# Editing a minibinder against an immunity protein 30 domain

The target is an immunity protein 30 domain-containing protein from Bacillales.

Target sequence: MDINEIENLPDRIPTLISMFQNALDQFKNNKIEKDSFLLILSQLTDRQVMTYELLRSDIRNDIDRTLSRLWNTDSYDEVDIILSIVVNLGLEICFNKIKESLEYYKDIDKSILDEIQETIDEVGENISNPYYSLEKFK

Starting binder sequence: MEELLREFAREVLRDLEEKLGSPSPAKRALAETYSPEAIVKLFAERFGVEDEEEVYEALKRVLQ

The two are predicted to dock like this:
Amino acid sequence: MDINEIENLPDRIPTLISMFQNALDQFKNNKIEKDSFLLILSQLTDRQVMTYELLRSDIRNDIDRTLSRLWNTDSYDEVDIILSIVVNLGLEICFNKIKESLEYYKDIDKSILDEIQETIDEVGENISNPYYSLEKFK
Amino acid sequence: MEELLREFAREVLRDLEEKLGSPSPAKRALAETYSPEAIVKLFAERFGVEDEEEVYEALKRVLQ
């Protein structure tokens, strides 16, 4: 499945598990490069969040470990896309690593620093529940 | 059901508008969670509707 097929999926897809697994397998087997992988994950994540369901924990944990290895503070585009995925899938380990980046990385570009800090401030203690802002409507 | 659903959807979407204030990269992730499926599931839970598909079809009519 490519990016165009992902964008055209119906709004009520029950689960995207096999698509996430395929993206992870392609990346781990060097079938796609990091930039393509992050873009595919971002599109799948957008579709997953629209289901109002948390992605199955084994797949989330695999993504969490993978993004933790890819995390860096050198590229605004990579920071932006990883932050979006981490927040929308509730990736706790990667989010904690991101917060630690502010403590021991020096000389982070201001635009990157501001986006990381803004994301941390907005999420607060709620990383494990991507839908926390909707809880009041229950 | 449709009038109650319309008022509920309006309330949810107003909450998003209040939270966005001015757009920023950090707010994009939040906006994605305020989806039609979220509205359907929240409404069905709050008002005790068992048939989510019925709510979804009603929501499509209300939002047109």

All structures and binding outcomes here are computed predictions, not measurements.

## V12Y

V12Y is predicted to bind far better than the starting design. In the binder's first helix, Val12 rests against the target's Phe137. Tyrosine keeps that contact and also reaches the target's Leu134, so it may help by covering more of this hydrophobic patch. Contacts shift in the binder's second helix too, where Ala29 meets the target's Ser84 and Arg28 loses its salt bridge to the target's Asp80, so the benefit need not be purely local. This mutant becomes the working design.

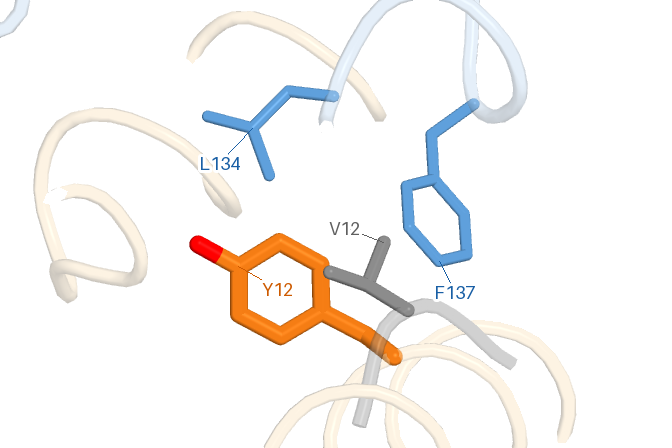
V12Y beside the target's Leu134 and Phe137, with the old side chain in gray, the new one in orange and target residues in blue. The close-ups each come from a single predicted structure, whose polar contacts are dashed; some don't hold up in repeat predictions, and the text doesn't count them.

## K27R+Y34F

With K27R+Y34F, the modelled grip on the target loosens sharply. In the working design, Lys27 of the second helix lies against the target's Glu122, and Tyr34 in the following loop lies against the target's Ser133 and Leu134. The mutant cannot be placed reliably on the target, so contacts cannot tell us whether the bulkier arginine or the missing hydroxyl matters more. Neither edit is kept.

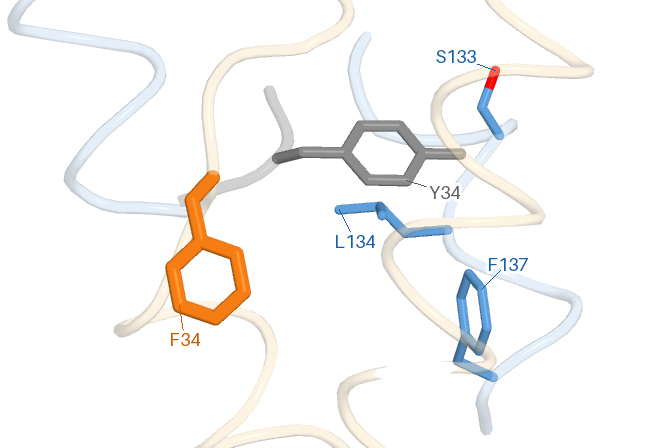
Y34F laid onto the earlier design's pose, near the target's Ser133, Leu134 and Phe137.

## D15E+E32K

The prediction classes D15E+E32K as affinity-enhancing. Glu32 in the binder's second helix sits near another negative charge, the target's Asp46, and lysine turns that repulsion into a salt bridge. In the first helix, the longer Glu15 keeps aspartate's salt bridge to the target's Lys136 and now packs against that lysine as well. Both changes make chemical sense, though their contributions cannot be separated. Both join the working design.

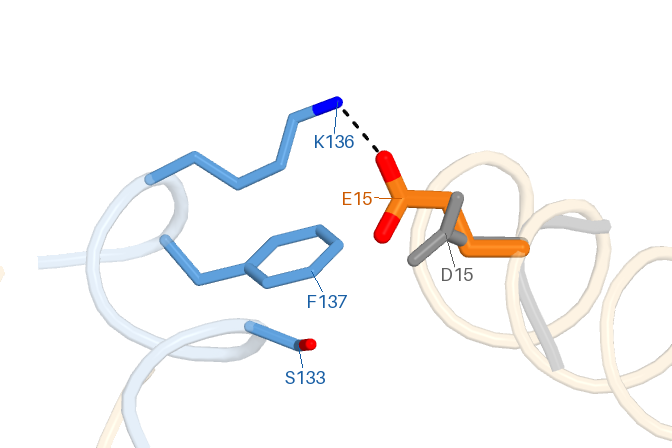
D15E with the target's Ser133, Lys136 and Phe137.

## K41Y

K41Y in the binder is expected to lower affinity for the target. Lys41, in the third helix, leans on the target's Tyr52, while the new tyrosine finds no lasting partner. Nearby, the binder's Ser35 trades its hydrogen bond to the target's Met50 backbone for one to Tyr52. A flexible lysine may lie along the target's ring more easily than a stiff aromatic group can. Lys41 stays.

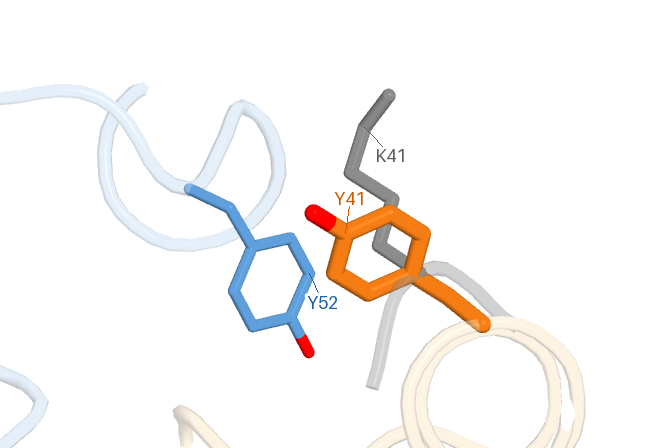
K41Y and the target's Tyr52.

## F8V+R46M

Should F8V+R46M be adopted, the target is predicted to be held much more weakly. Binder position 8, in the first helix, still touches the target's Phe137, and position 46, in the third, still touches the target's Lys138. These contacts do not explain the drop. Replacing an aromatic ring with a small valine may thin the packing, but the loss of arginine's charge could matter too. Both edits are dropped.

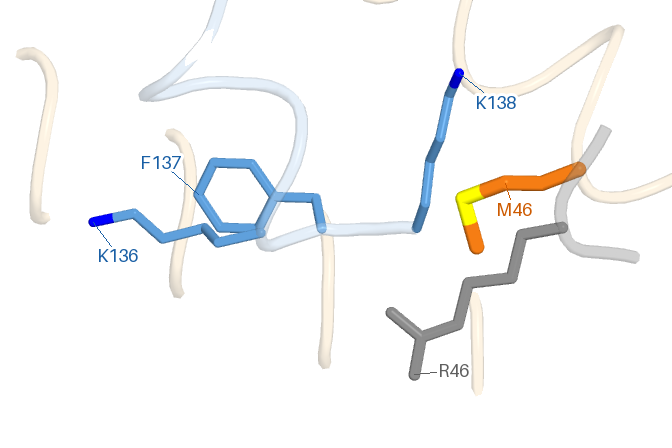
R46M near the target's Lys136, Phe137 and Lys138.

## K32R

After K32R, the modelled binder holds on far more loosely than the working design does. Arginine keeps the salt bridge to the target's Asp46 and adds a hydrogen bond to its Ser84, but loses lysine's packing against Asp46. Further along, the binder's Lys41 and Leu42 both lose touch with the target's Tyr52. The broader tip of arginine may shift how the binder sits, even though the charge is unchanged. Lys32 stays.

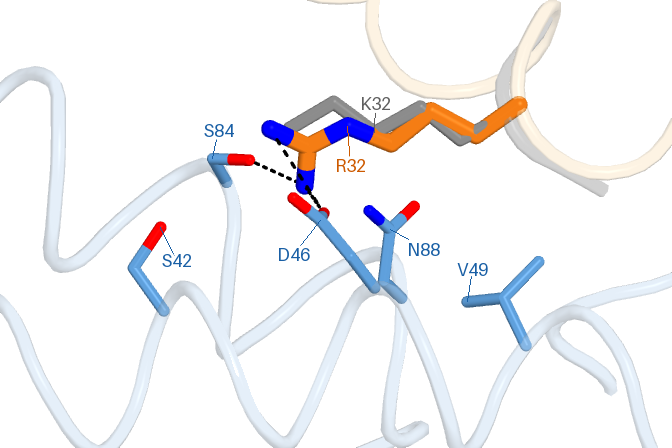
K32R among the target's Asp46, Val49, Ser84 and Asn88.

## T33P+L42A+R46K

Against the working design, T33P+L42A+R46K comes out far worse in predicted binding. Leu42 in the binder's third helix nestles among the target's Tyr52, Leu134, Phe137 and Lys138, whereas alanine only grazes Phe137. The binder's Lys46 also loses arginine's contact with Lys138. Pro33 preserves threonine's contacts with the target's Val49 and Tyr131, although proline may strain the end of the second helix. Lost hydrophobic packing is a plausible cause, but no edit is isolated and none is kept.

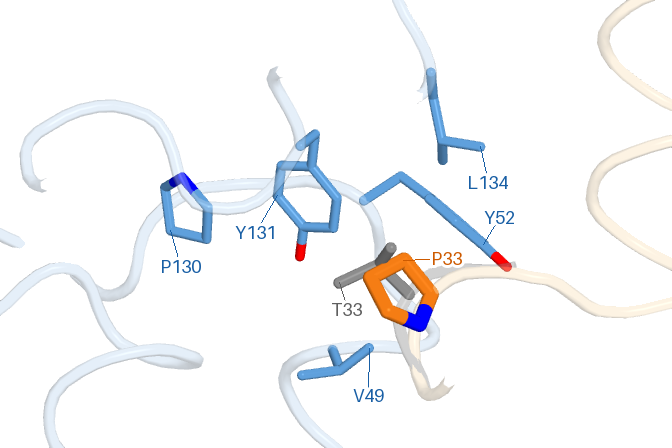
T33P with the target's Val49, Tyr52 and Tyr131.

## P25H+T33M

The computed grip of the P25H+T33M mutant is much weaker. At the start of the binder's second helix, His25 retains proline's contact with the target's Glu115 and hydrogen bonds to its Tyr76. At the other end, Met33 stays on the target's Tyr131 but leaves its Val49 for Leu134. The binder's Tyr12 loses Leu134, and its Ser24 loses the target's Glu118. The larger side chains may make new contacts at the expense of existing ones. The pair is set aside.

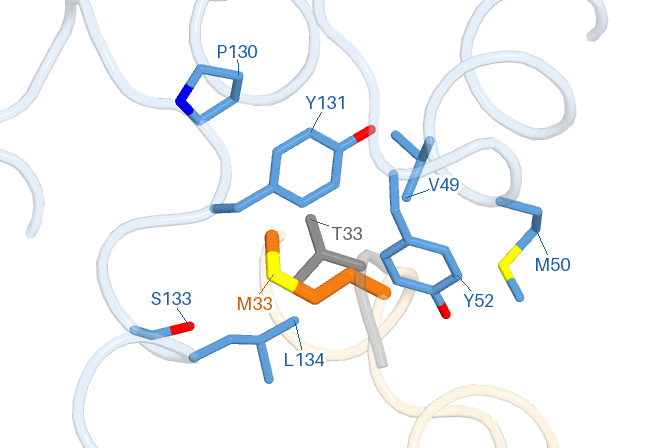
T33M among the target's Val49, Tyr52, Tyr131 and Leu134.

## P25R+S35F+L42M

P25R+S35F+L42M is predicted to be strongly affinity-reducing. The edits replace the binder's Pro25 beside the target's Glu115, its loop residue Ser35 beside the target's Met50, and its Leu42 on the hydrophobic patch. Phenylalanine cannot make serine's side-chain hydrogen bond to the Met50 backbone, which may contribute. No trustworthy bound structure emerges to check that idea, and the working design is unchanged.

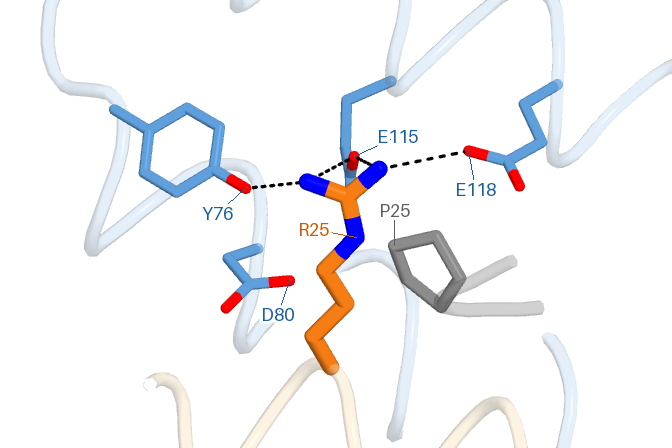
P25R near the target's Tyr76, Asp80, Glu115 and Glu118.

## L42I

L42I in the binder is expected to leave affinity for the target about the same. Isoleucine touches the same target residues as leucine: Tyr52, Leu134, Phe137 and Lys138. The site seems to accept different branching when size and hydrophobic character are preserved. With no clear gain, the working design keeps Leu42.

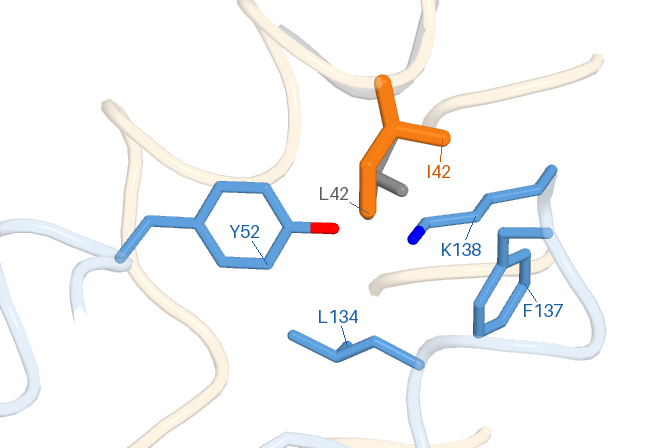
L42I with the target's Tyr52, Leu134, Phe137 and Lys138.

## K32L+K41I+L42W

If K32L+K41I+L42W is adopted, the hold on the target is expected to be far weaker. Leucine at binder position 32 cannot form the salt bridge to the target's Asp46. Ile41 and the much larger Trp42 reshape the binder surface that meets the target's Tyr52. Lost charge pairing and crowding are both reasonable guesses, but the mutant's placement is too uncertain to show either. All three edits are discarded.

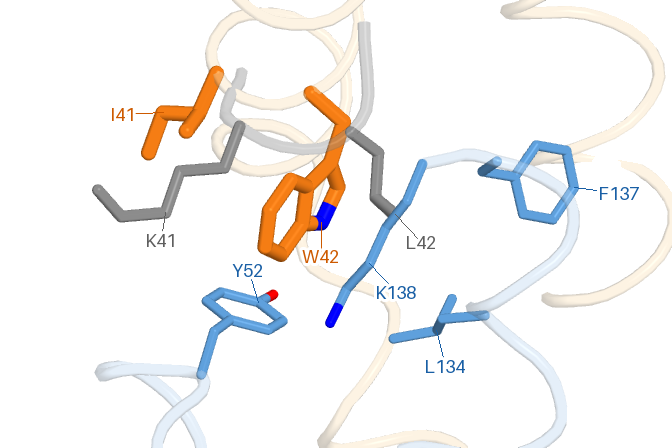
L42W and K41I near the target's Tyr52, Leu134, Phe137 and Lys138.

## A26R+E37R+A38E

After A26R+E37R+A38E, the binder is predicted to hold on much more loosely than the working design. The binder's Ala26 fits against the target's Thr119 and Glu122, while Glu37 and Ala38 in the third helix meet the target's Thr51 and Tyr52, respectively. Long, charged side chains may not fit where the alanines do, though there is no dependable model of the complex to confirm it. The edits go no further.

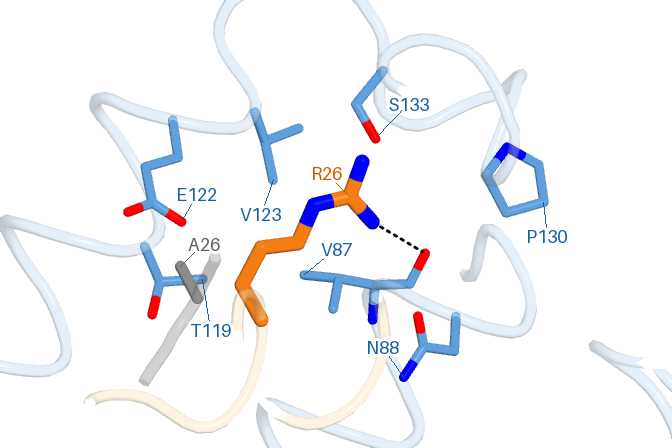
A26R near the target's Val87, Thr119 and Glu122.

## S24R+K27R+A29S

For S24R+K27R+A29S, computed binding is far worse than the working design's. Before the edits, the binder's loop residue Ser24 hydrogen bonds to the target's Glu118, and Lys27 touches the target's Glu122. The binder's Ala29 sits against the target's Ser84, with a backbone hydrogen bond to its Asn88. Each replacement is larger, but the mutant settles into no convincing position, leaving the cause open. Nothing is carried forward.

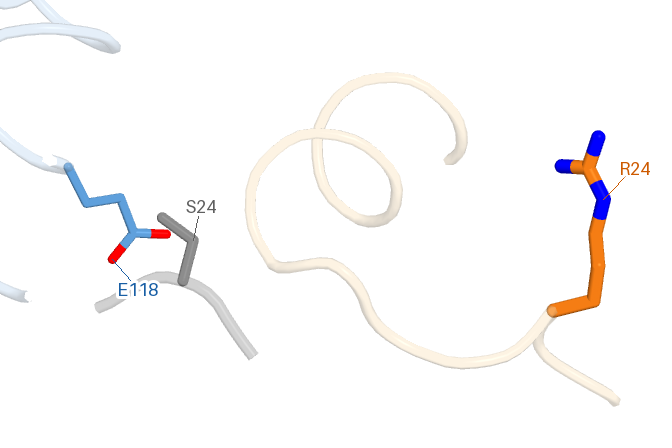
S24R laid onto the earlier design's pose, beside the target's Glu118.

## A26Y+A29F+T33Q

With A26Y+A29F+T33Q, the predicted grip slackens greatly. All three side chains reach further from the binder's second helix: Tyr26 to the target's Val87 and Val123, Phe29 to its Asp80 and Leu83, and Gln33 to hydrogen bonds with its Asn88 and Pro130 backbone. Meanwhile, the binder's Tyr12, Ser24 and Lys27 each lose packing. Extra bulk on this face may prop neighboring residues away from the target. The working design stays as it is.

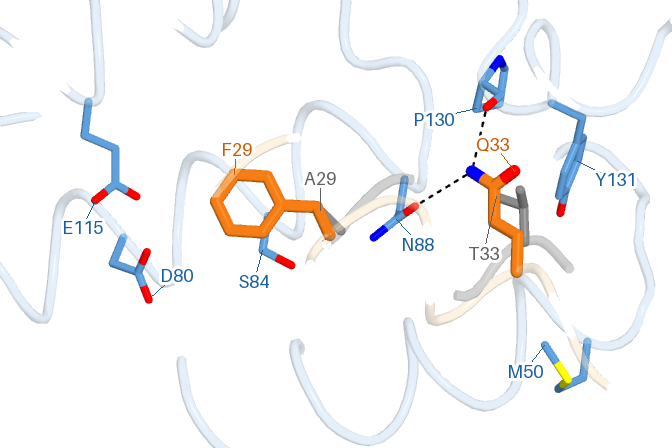
T33Q and A29F with the target's Asp80, Ser84, Asn88, Pro130 and Tyr131.

## Y12V+L16R+P25I

Y12V+L16R+P25I is modelled as affinity-enhancing. Where the binder's Pro25 touches only the target's Glu115, isoleucine also reaches its Asp80 and Leu83. Ile25 makes a backbone hydrogen bond to Glu115 as well, plausibly through the amide hydrogen that proline lacks. The binder's Tyr34 gains hydrogen bonds to the target's Ser133.

In the binder's first helix, the return to Val12 gives up the target's Leu134 but keeps its Phe137, and position 16 has no stable target contact before or after. The contacts point toward Ile25, but no mutant tests it alone. All three edits enter the working design.

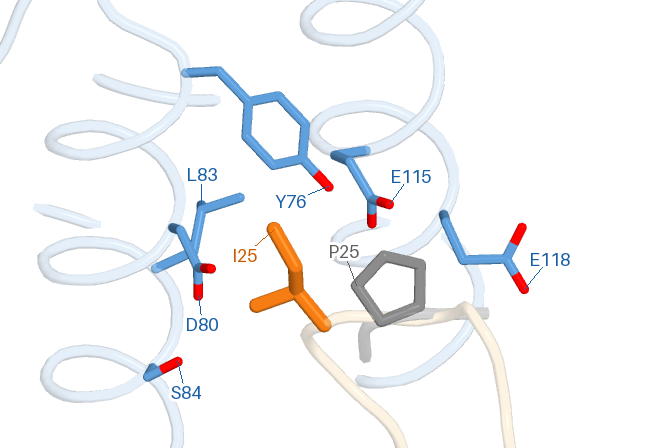
P25I among the target's Asp80, Leu83 and Glu115.

## P23R+Y34V+R46F

P23R+Y34V+R46F in the binder is expected to lower affinity substantially. The loop residue Pro23 only brushes the target's Glu115, whereas arginine forms salt bridges to its Asp80 and Glu115 and hydrogen bonds to its Ser84 and Thr119. However, the binder's Val34 loses tyrosine's hold on the target's Ser133, Leu134 and Phe137, and Phe46 loses arginine's hold on the target's Phe137 and Lys138. The new polar network apparently cannot make up for lost contact with the target's C-terminal end. The edits are not kept.

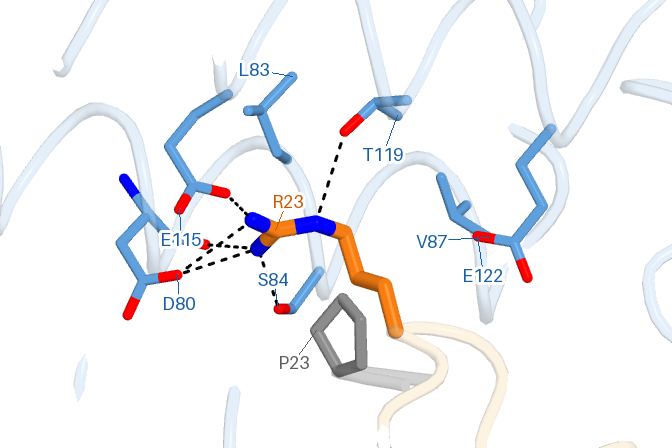
P23R with the old binder laid onto the new pose, near the target's Asp80, Ser84, Glu115 and Thr119.

## F8I+P23Y+L59W

Should F8I+P23Y+L59W be adopted, the predicted hold on the target becomes far weaker. The binder gives up the Phe8 ring that meets the target's Phe137, and a proline that may stiffen its loop. It also gains bulk at position 59 in the fourth helix, where leucine makes no persistent target contact. The binder's own fold could be affected, but the modelled complex is too uncertain to say. The working design stands.

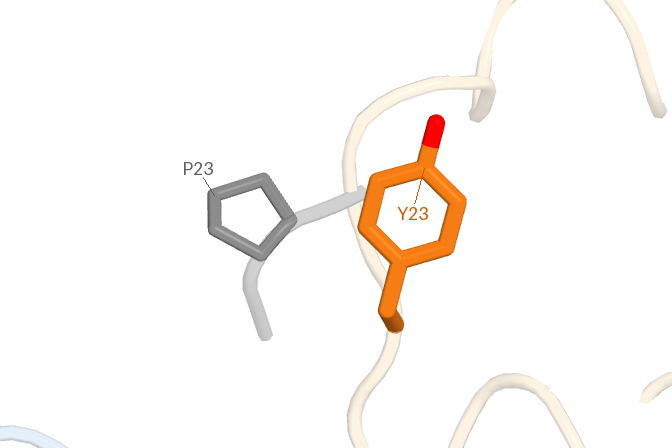
P23Y laid onto the earlier design's pose, with no target residue close enough to be drawn.

## P23R+A26N

After P23R+A26N, the binder is expected to hold on more loosely than the working design does. This time Arg23 finds no consistent partner, so its earlier network seems to depend on the accompanying edits. The binder's Asn26 keeps alanine's contact with the target's Glu122 but loses its Thr119, and neighboring Ile25 comes off the target's Asp80 and Leu83. This fits a preference for a small residue at position 26 without proving it. Neither edit is kept.

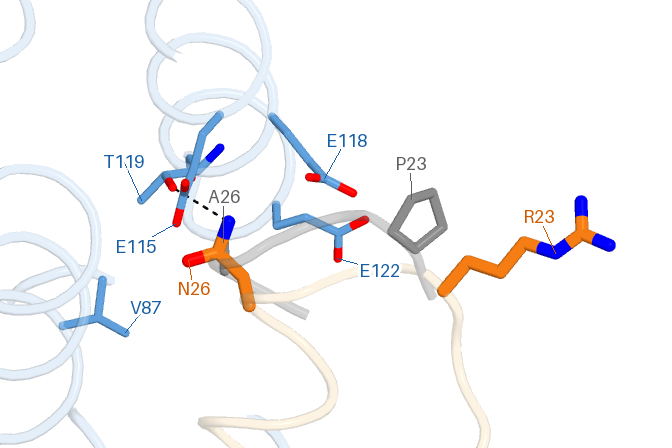
A26N and P23R near the target's Glu115, Thr119 and Glu122.

## The final design

The best design overall is the one produced by Y12V+L16R+P25I. It differs from the start by D15E+L16R+P25I+E32K, since position 12 is back to valine. It is predicted to bind far better than the starting design, with a confidently modelled interface.

Final binder sequence: MEELLREFAREVLREREEKLGSPSIAKRALAKTYSPEAIVKLFAERFGVEDEEEVYEALKRVLQ

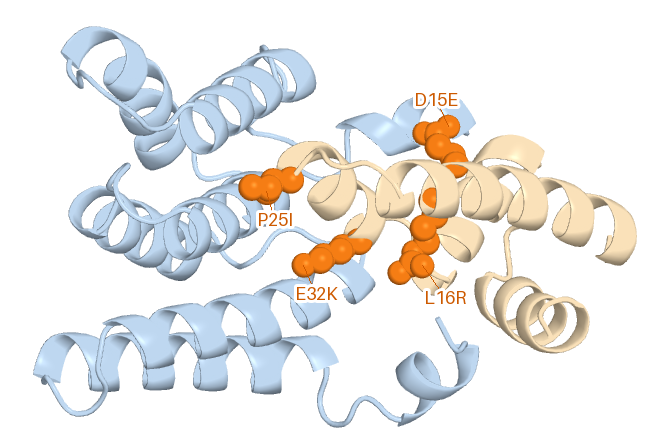
The whole final complex, with the target in pale blue, the binder in pale orange and the side chains that differ from the start as orange spheres.

## What this target wants from a binder

The predictions favor hydrophobic cover over the target's Tyr52, Leu134 and Phe137, supplied by the binder's Phe8, Val12, Tyr34 and Leu42. Position 42 takes leucine or isoleucine about equally well, and position 41 does better with lysine than tyrosine. Tyrosine at position 12 is a large predicted gain on its own, although the best design does without it.

Around that patch, the models favor complementary charges: binder Glu15 against target Lys136, and binder Lys32 against target Asp46, where arginine is a poor substitute. The binder's Tyr34, Ser35 and Arg46 add hydrogen bonds to the target's backbone.

Along the binder's second helix, the favored pattern is isoleucine at position 25, reaching the target's Leu83, followed by small residues at 26, 29 and 33. The predictions argue against enlarging those small residues, trimming the side chains around the target's Phe137, or buying new contacts at the cost of established ones. Much of this evidence comes from combined edits, so it speaks more firmly about regions than about single positions.